Biochemist: The site on this target poses a mixed chemical problem. A helix offers greasy V29 and F32 beside polar T26, S30 and T33 and the positive charge of K34. The loop after it runs through Q37, D38, V39, K40, G41 and L42, with polar backbone exposed, and W44 lies on a strand beyond. A binder has to cover the grease, satisfy the backbone and respect charges of both signs. The target is a PepSY-like domain-containing protein from Haliscomenobacter sp., and the binder is a nanobody, numbered sequentially along its chain.

Target sequence: MKKMLLSMALCFAMGFVASAQKTPPTAVVSAFTKKFQDVKGLEWGKEKSGEWEAEFKKNGVEMSANFSADGKWLETETGVKFADLPAAVQTALKGKKVTEAAKIVRADGATIYEAEVKNQDLLFDANGKSVSGGKE
Starting nanobody: EVQLAESGGGLVEPGGSLRLSCAASGRPISIYAMGWGRQAPGKQRELVATIFGSGDTWYVDSVKGRFTISRDNAKNTVYLQMNSLKPEDTAVYYCNAYVLTGDNFEDTSWGQGTQVTVSS

Here is the predicted structure of the unmutated complex.
């Protein structure tokens, strides 16, 4: 789905992969299992933030979910079709060539929509307003 | 409600093998994630292996390459094949099911447990 998949190229590493410590803590696996069933292709990665990310498919849809090291769910990203984006987001993207789209649901209650345009991820709230950083 | 019964534990020498069974009744297990946990004396129970409805698996690092979780949906049974056993694998082993309760899956049932002892 997203640019995060490009970091997987580092996992081709020269036989040192076993030392990468890509197995999440028990608390993370338990939290994941309580939230998601019938998943396929489950792969784990540890992000620089210290968060654990599960990448998987459910019912043919690409998904990822992030957890803190102590097993707190932080967010879920679900691939969606352009037509499934809110109408306001579709309007904000009018005339752009969208190659991928996703819905991000965060534990704080925020819902963010992501669209890939020319290899850049554009982020919107449900009203079609850009949320391009959220660091403020 | 699902009921779980573990069996297959015993005393084994280091390097030996055991196969644990978890017979489930009450509900079919075919669509639920099932798991094995273990509890050593004086310690908290820890997850050892999980098998999802899809058949995909997860293992804690300390058992990767040595333990294999599997399921037989027709027999409503989950297995844990334990090879190359070490003294630190000594524990009571429990199986569990993640069963839907409302909108969330919860680990609602653990079996009675089966003792595994690896004597050095």
């Amino acid at each position: 789905m997203k640019k995060m998949l490009l970091s997987m190229a580092l996992c081709f590493a020269m036989g040192f992969v076993a030392s990468a410590q890509k197995t999440p803590p028990t608390a993370v696996v338990s939290a994941f299992t309580k939230k998601f069933q019938d998943v396929k292709g489950l792969e784990w990665g540890k992000e620089k933030s210290g968060e654990w990310e599960a990448e998987f498919k459910k019912n043919g849809v690409e998904m990822s979910a992030n957890f803190s090291a102590d097993g707190k769910w932080l967010e879920t990203e679900t691939g969606v079709k352009f037509a499934d984006l809110p109408a306001a987001v579709q309007t904000a993207l009018k005339g752009k060539k969208v190659t991928e789209a996703a819905k991000i649901v965060r534990a704080d209650g925020a819902t963010i929509y992501e669209a890939e345009v020319k290899n850049q991820d554009l982020l919107f709230d449900a009203n079609g307003k850009s949320v391009s950083g959220g660091k403020e | 409600e699902v009921q779980l019964a573990e069996s297959g534990g015993g005393l084994v020498e280091p390097g030996g093998s055991l196969r644990l069974s978890c017979a489930a009744s009450g509900r079919p297990i075919s669509i639920y994630a099932m798991g094995w946990g273990r509890q050593a004396p004086g310690k908290q129970r820890e997850l050892v292996a999980t098998i999802f409805g899809s058949g995909d698996t997860w293992y804690v690092d300390s058992v990767k390459g040595r333990f294999t979780i599997s399921r037989d949906n027709a027999k409503n049974t989950v297995y844990l094949q334990m090879n190359s056993l070490k003294p630190e694998d000594t524990a009571v082993y429990y199986c569990n099911a993640y069963v839907l309760t409302g909108d969330n899956f919860e680990d609602t049932s653990w079996g009675q447990g089966t003792q595994v002892t690896v004597s050095s």

Structural biologist: Every structure and every outcome we discuss is a computer prediction, not a measurement, so whether any of these designs really binds is unknown. Each design is compared with the working design, the best so far, and replaces it only if it is predicted to bind better.

Biochemist: Then take S54T/D56E in CDR2 with F105L in CDR3. What happens to affinity?

Structural biologist: Predicted affinity decreases, so the starting nanobody remains the working design. There, the side chain of S54 hydrogen-bonds to the backbone of the target's V39, and D56 does the same with G41 and L42 while lying against K40. F105 covers K34 and Q37. The model gives no trustworthy placement for the three replacements. One possible reason is that glutamate keeps the charge of D56 but is longer, which may put it out of register with the loop. The three substitutions can't be separated here.

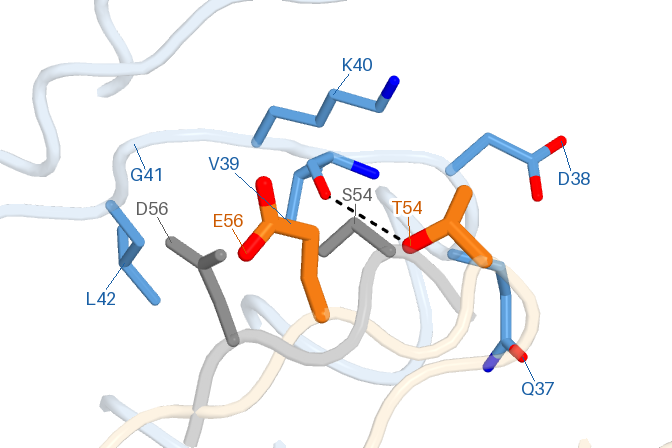
Binder substitutions D56E and S54T beside target residues Q37 to L42, with the old side chains in gray, the new ones in orange and the target in blue. Each close-up shows one of several predicted models, with close polar atoms joined by dashes; a bond that most other predictions lack is treated as absent in the text.

Biochemist: Next is I31E in CDR1 with F52D in CDR2. Does the pair sacrifice binding strength?

Structural biologist: Yes, a large loss of strength is predicted, and the working design is unchanged. F52 sits among the target's F32, T33, V39 and L42, while I31 only comes near Q37. The new contacts aren't modelled reliably, but a likely factor is that aspartate puts a charge where a greasy ring was covering greasy neighbors. I31E may contribute too.

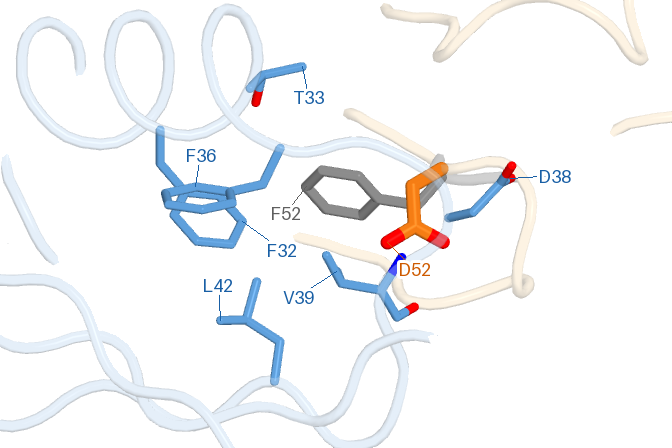
F52D laid onto the earlier design's pose, near target residues F32, T33, V39 and L42.

Biochemist: Is G53Q/W58V, both in CDR2, likely to be harmful?

Structural biologist: Yes, it is predicted to be harmful, by a plain margin, and it isn't carried forward. W58 rests on the target's T23 and V29, whereas G53 merely approaches D38. Valine is much smaller than tryptophan and has no ring, so it probably leaves part of that surface uncovered. How the glutamine behaves is unclear, since the variant's interface isn't predicted with confidence.

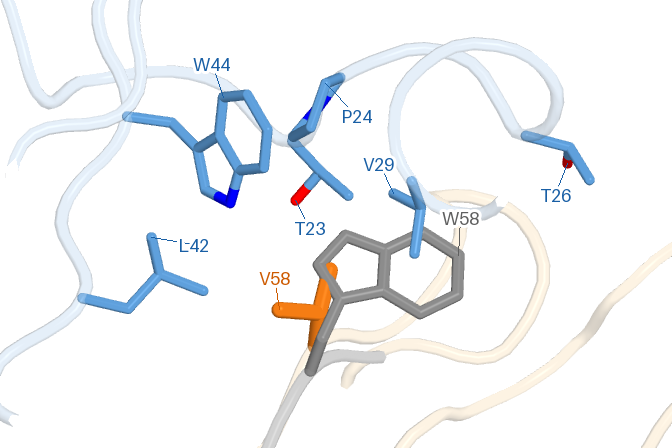
W58V near target residues T23, V29, L42 and W44.

Biochemist: I'm curious about A33T in CDR1 with D56Q in CDR2. Does it hold the target more firmly than the working design?

Structural biologist: No, it is predicted to hold far less firmly, so the working design stays. The backbone of A33 hydrogen-bonds to the target's Q37, and D56 serves K40 and the backbone of G41 and L42. Glutamine is still polar but has lost the negative charge that suits K40, which may explain part of the drop. The share due to A33T is unknown.

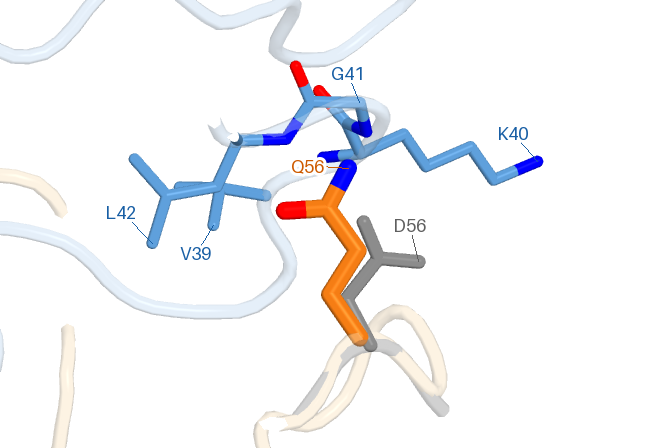
D56Q laid onto the earlier design's pose, near target residues V39, K40, G41 and L42.

Biochemist: What does A33E/G53R do to affinity?

Structural biologist: Predicted affinity decreases greatly, and the pair is dropped. A33 is a small residue whose backbone bonds to Q37, and G53 has little contact beyond nearing D38. A plausible problem is glutamate's bulk at position 33, close against the target. Arginine opposite D38 looks sensible on charge, but this pair can't tell us whether it helps.

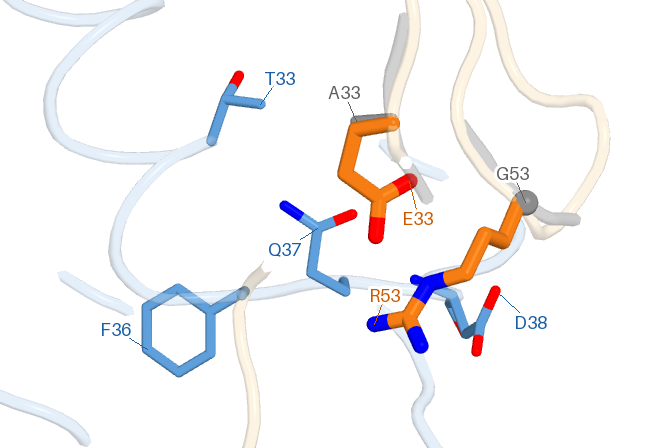
A33E and G53R laid onto the earlier design's pose, near target residues T33, F36, Q37 and D38.

Biochemist: Here is G53R again, now with E106A in CDR3. Is strength sacrificed?

Structural biologist: No, strength is predicted to improve by a large margin, and this becomes the working design. R53 now lies against the target's D38, and its backbone bonds with that of Q37. A106 contacts K34 and Q37 and forms a backbone bond with K34, which E106 only approached. A33 trades its backbone bond to Q37 for packing, and F105 lets go of Q37. Arginine's positive charge plausibly suits D38, but the gain belongs to the pair.

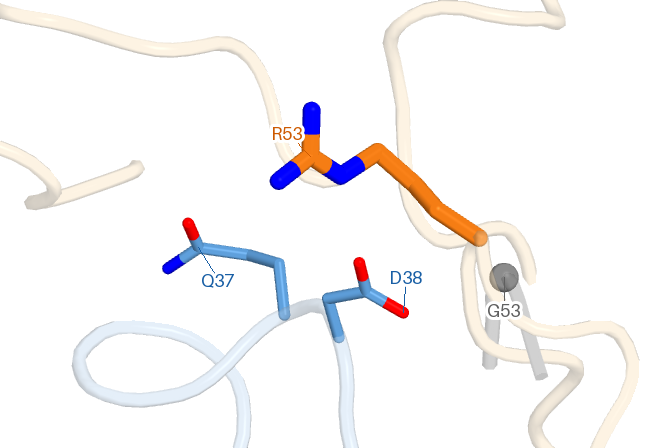
G53R beside target residues Q37 and D38.

Biochemist: On that new working design, is S54N with Y98F/V99P in CDR3 likely to be harmful?

Structural biologist: Yes, very harmful by prediction, and the working design is kept. S54 bonds to the target's D38 through its backbone and to the backbone of V39 through its side chain. Y98 covers T33 and K34, and V99 has no lasting contact. Proline restricts the backbone, so V99P could disturb the loop that carries Y98. That is only a suspicion while three substitutions travel together.

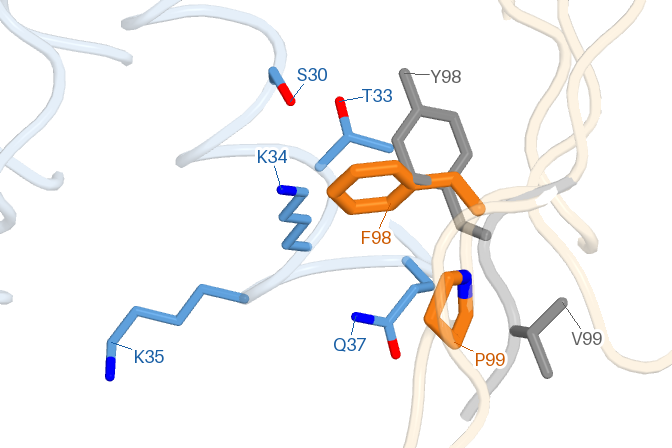
Y98F and V99P laid onto the earlier design's pose, near target residues S30, T33, K34 and Q37.

Biochemist: And F52V in CDR2 with N104H in CDR3? Is the target bound more firmly?

Structural biologist: No, far less firmly according to the predictions, so nothing changes. F52 now covers the target's F32, Q37, V39 and L42, while N104 just nears K34 and K35. Valine is greasy like phenylalanine but much smaller, so it probably can't span the same patch. The effect of N104H isn't isolated.

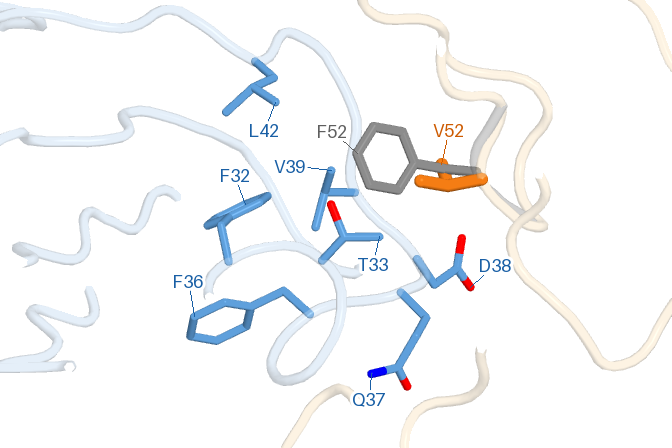
F52V laid onto the earlier design's pose, near target residues F32, Q37, V39 and L42.

Biochemist: How does W58F/Y98L affect affinity?

Structural biologist: A large decrease is predicted, and both substitutions are left behind. W58 packs against the target's V29 and L42, and Y98 against T33 and K34. Phenylalanine stays aromatic but is smaller than tryptophan, and leucine removes the ring at 98 altogether. Lost aromatic surface is a fair inference, though we can't say which position costs more.

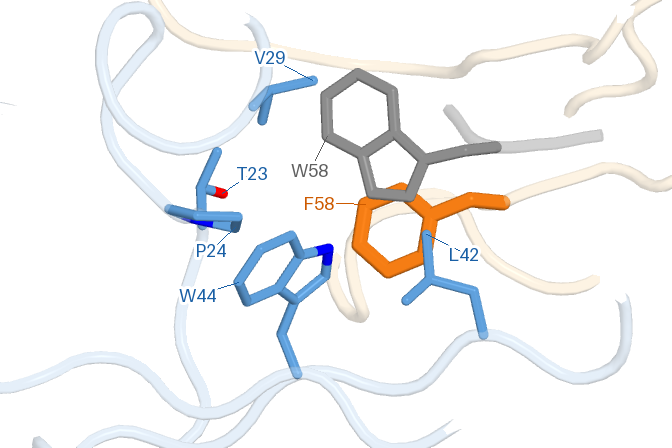
W58F near target residues V29, L42 and W44.

Biochemist: Does R53Y in CDR2 with D107S in CDR3 sacrifice strength?

Structural biologist: Yes, a great deal of it is predicted to go, and the working design stands. R53 lies along the target's D38, and D107 forms a salt bridge with K34. Tyrosine and serine are both uncharged, so the likeliest explanation is that the design gives up favorable charge at two places. The split between them is unknown.

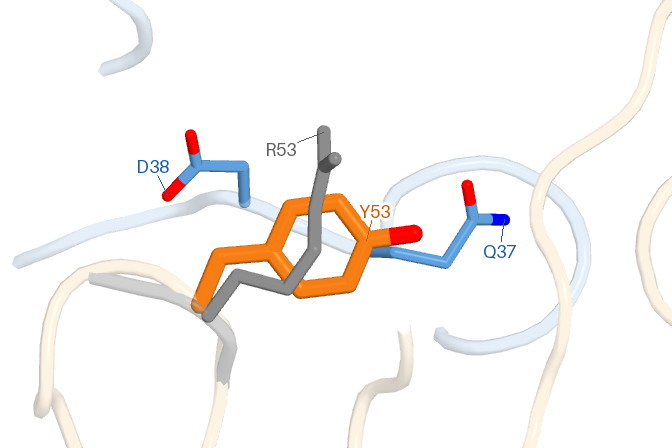
R53Y laid onto the earlier design's pose, near target residues Q37 and D38.

Biochemist: Is F52M/N104Y likely to be harmful?

Structural biologist: Yes, strongly so by prediction, and it is set aside. At 52, methionine is greasy and fairly long, yet it lacks the flat ring that F52 lays over the target's F32, Q37, V39 and L42. That may be the weakness. N104Y could also matter, because it places a bulky ring near K34 and K35.

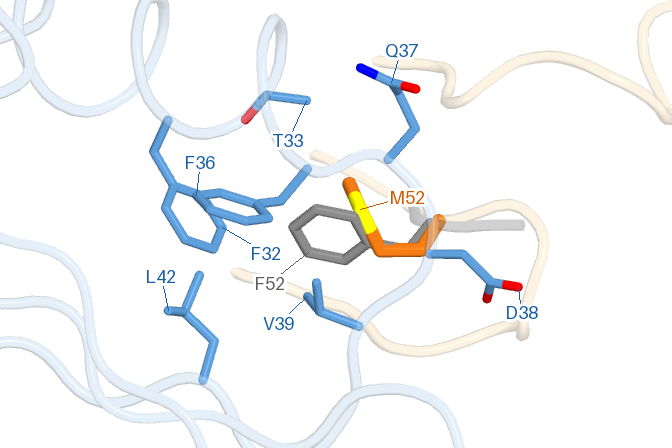
F52M laid onto the earlier design's pose, near target residues F32, Q37, V39 and L42.

Biochemist: I'd like your view on S54N/Y98F once more, this time with N104D. Is the target held more firmly?

Structural biologist: Yes, more firmly by a plain predicted margin, and this is the new working design. N54 keeps both hydrogen bonds, to D38 and to the backbone of V39, and exchanges K40 for packing on D38. F98 still covers the target's T33 and K34, reaches S30 as well, and gains a backbone bond to Q37. A33 recovers its backbone bond to Q37, and W58 now meets W44, although D61 loses T23. D104 has no lasting contact. Losing tyrosine's hydroxyl may suit the packing at 98. The earlier failure of S54N/Y98F alongside V99P makes that proline more suspect, without proving it.

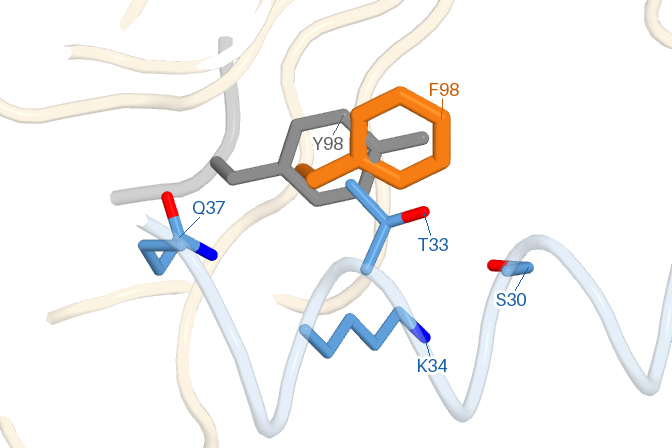
Y98F near target residues S30, T33, K34 and Q37.

Biochemist: What becomes of affinity with Y32V/A33I in CDR1?

Structural biologist: It is predicted to fall sharply, so the working design is retained. Y32 only comes close to the target's Q37, but the backbone of A33 bonds to it. Isoleucine is far bulkier than alanine and may crowd that close approach. Y32V remains a possible contributor.

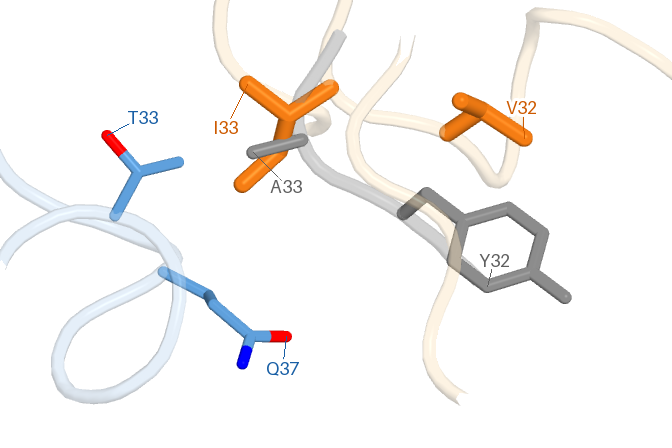
A33I and Y32V near target residues T33 and Q37.

Biochemist: Does L100P/T101S in CDR3 sacrifice strength?

Structural biologist: No, strength is predicted to improve, plainly though not hugely, and the pair is carried forward. P100 packs on the target's Q37 just as L100 did, and S101 merely comes near K34. The contacts hardly change, so they don't explain the gain.

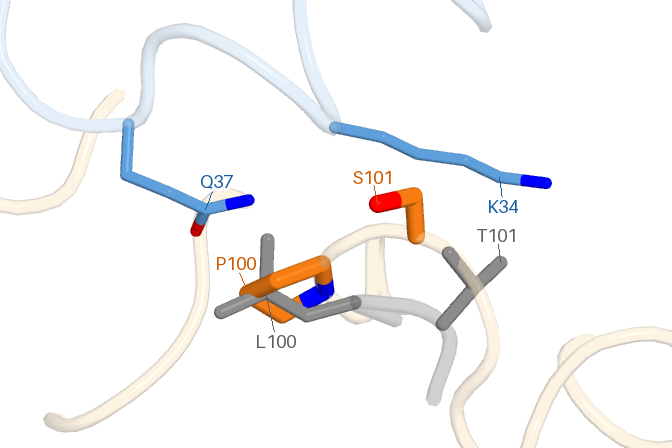
L100P and T101S near target residues K34 and Q37.

Biochemist: Is D56E/W58L, in CDR2, likely to be harmful?

Structural biologist: Yes, very harmful by prediction, and it is rejected. E56 still lies on K40 but loses the side-chain bond to the backbone of the target's G41. L58 keeps V29 and W44 but loses L42. Glutamate's extra length and leucine's smaller, ringless surface are both reasonable suspects.

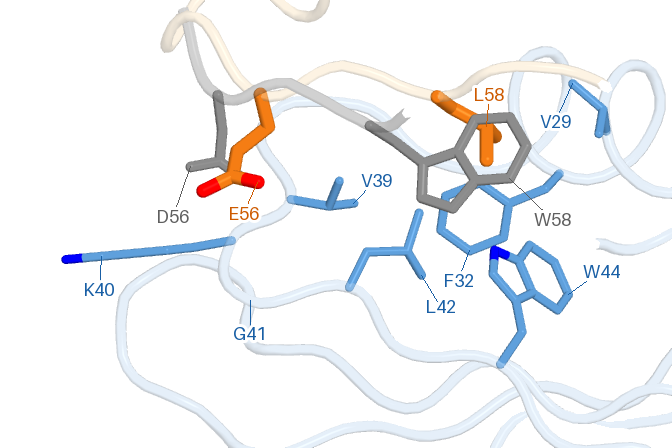
W58L and D56E near target residues V29, K40, G41, L42 and W44.

Biochemist: And N54H/D56W, also in CDR2? Does it bind more firmly than the working design?

Structural biologist: No, far less firmly by prediction, and the working design holds. H54 still touches D38 but loses both hydrogen bonds, to D38 and to the backbone of V39. W56 lies on K40 and G41 without the bond to G41's backbone, and W58 loses W44. Tryptophan can cover surface, but it can't replace aspartate's negative charge beside K40.

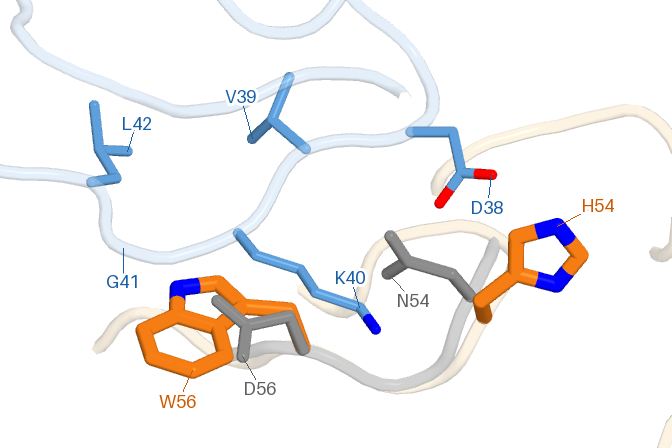
D56W and N54H near target residues D38, V39, K40 and G41.

Biochemist: So which design comes out on top?

Structural biologist: The one carrying G53R/S54N/Y98F/L100P/T101S/N104D/E106A. It is predicted to bind far better than the starting nanobody, and its interface is modelled with confidence. R53 now also forms a salt bridge with the target's D38.

Best design: EVQLAESGGGLVEPGGSLRLSCAASGRPISIYAMGWGRQAPGKQRELVATIFRNGDTWYVDSVKGRFTISRDNAKNTVYLQMNSLKPEDTAVYYCNAFVPSGDDFADTSWGQGTQVTVSS

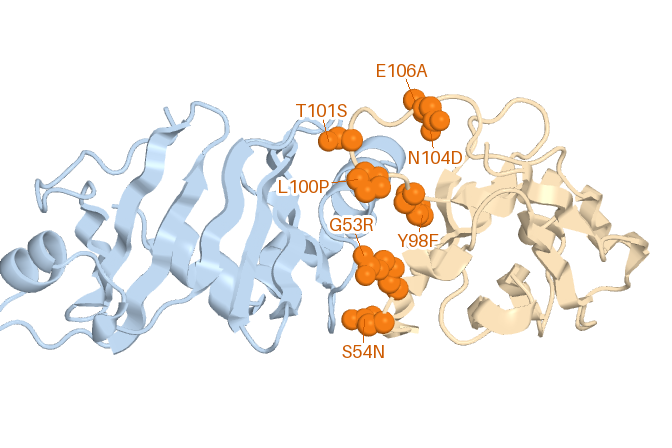
The whole final complex, with the target in pale blue, the binder in pale orange and the side chains that differ from the start as orange spheres.

Biochemist: What, then, does this target want from a binder?

Structural biologist: The predictions favor a CDR2 that combines large aromatic rings with well-placed polar groups. Position 52 wants phenylalanine over F32, V39 and L42; aspartate, valine and methionine all appear in losing designs. Position 58 wants tryptophan against V29, L42 and W44, since valine, phenylalanine and leucine all coincide with losses. Position 56 wants aspartate, for K40 and the loop backbone. Glutamate, glutamine and tryptophan each fare badly there, always in company.

Biochemist: And the remaining positions?

Structural biologist: Position 53 favors arginine facing D38, though it can't rescue A33E. Position 54 suits a small polar side chain that bonds to V39's backbone: serine works and asparagine sits in the best design, while threonine and histidine appear only in losing ones. Position 33 should stay alanine, as threonine, glutamate and isoleucine, all larger, accompany large losses. In CDR3, phenylalanine at 98 covers S30, T33 and K34, and proline at 100 is tolerated against Q37, whereas proline at 99 is suspect. What to avoid is charge in the greasy patch, bulk at 33 and shrunken side chains at 52 or 58. Because every design changes at least two residues, these are leanings, not proofs, and each deserves testing alone.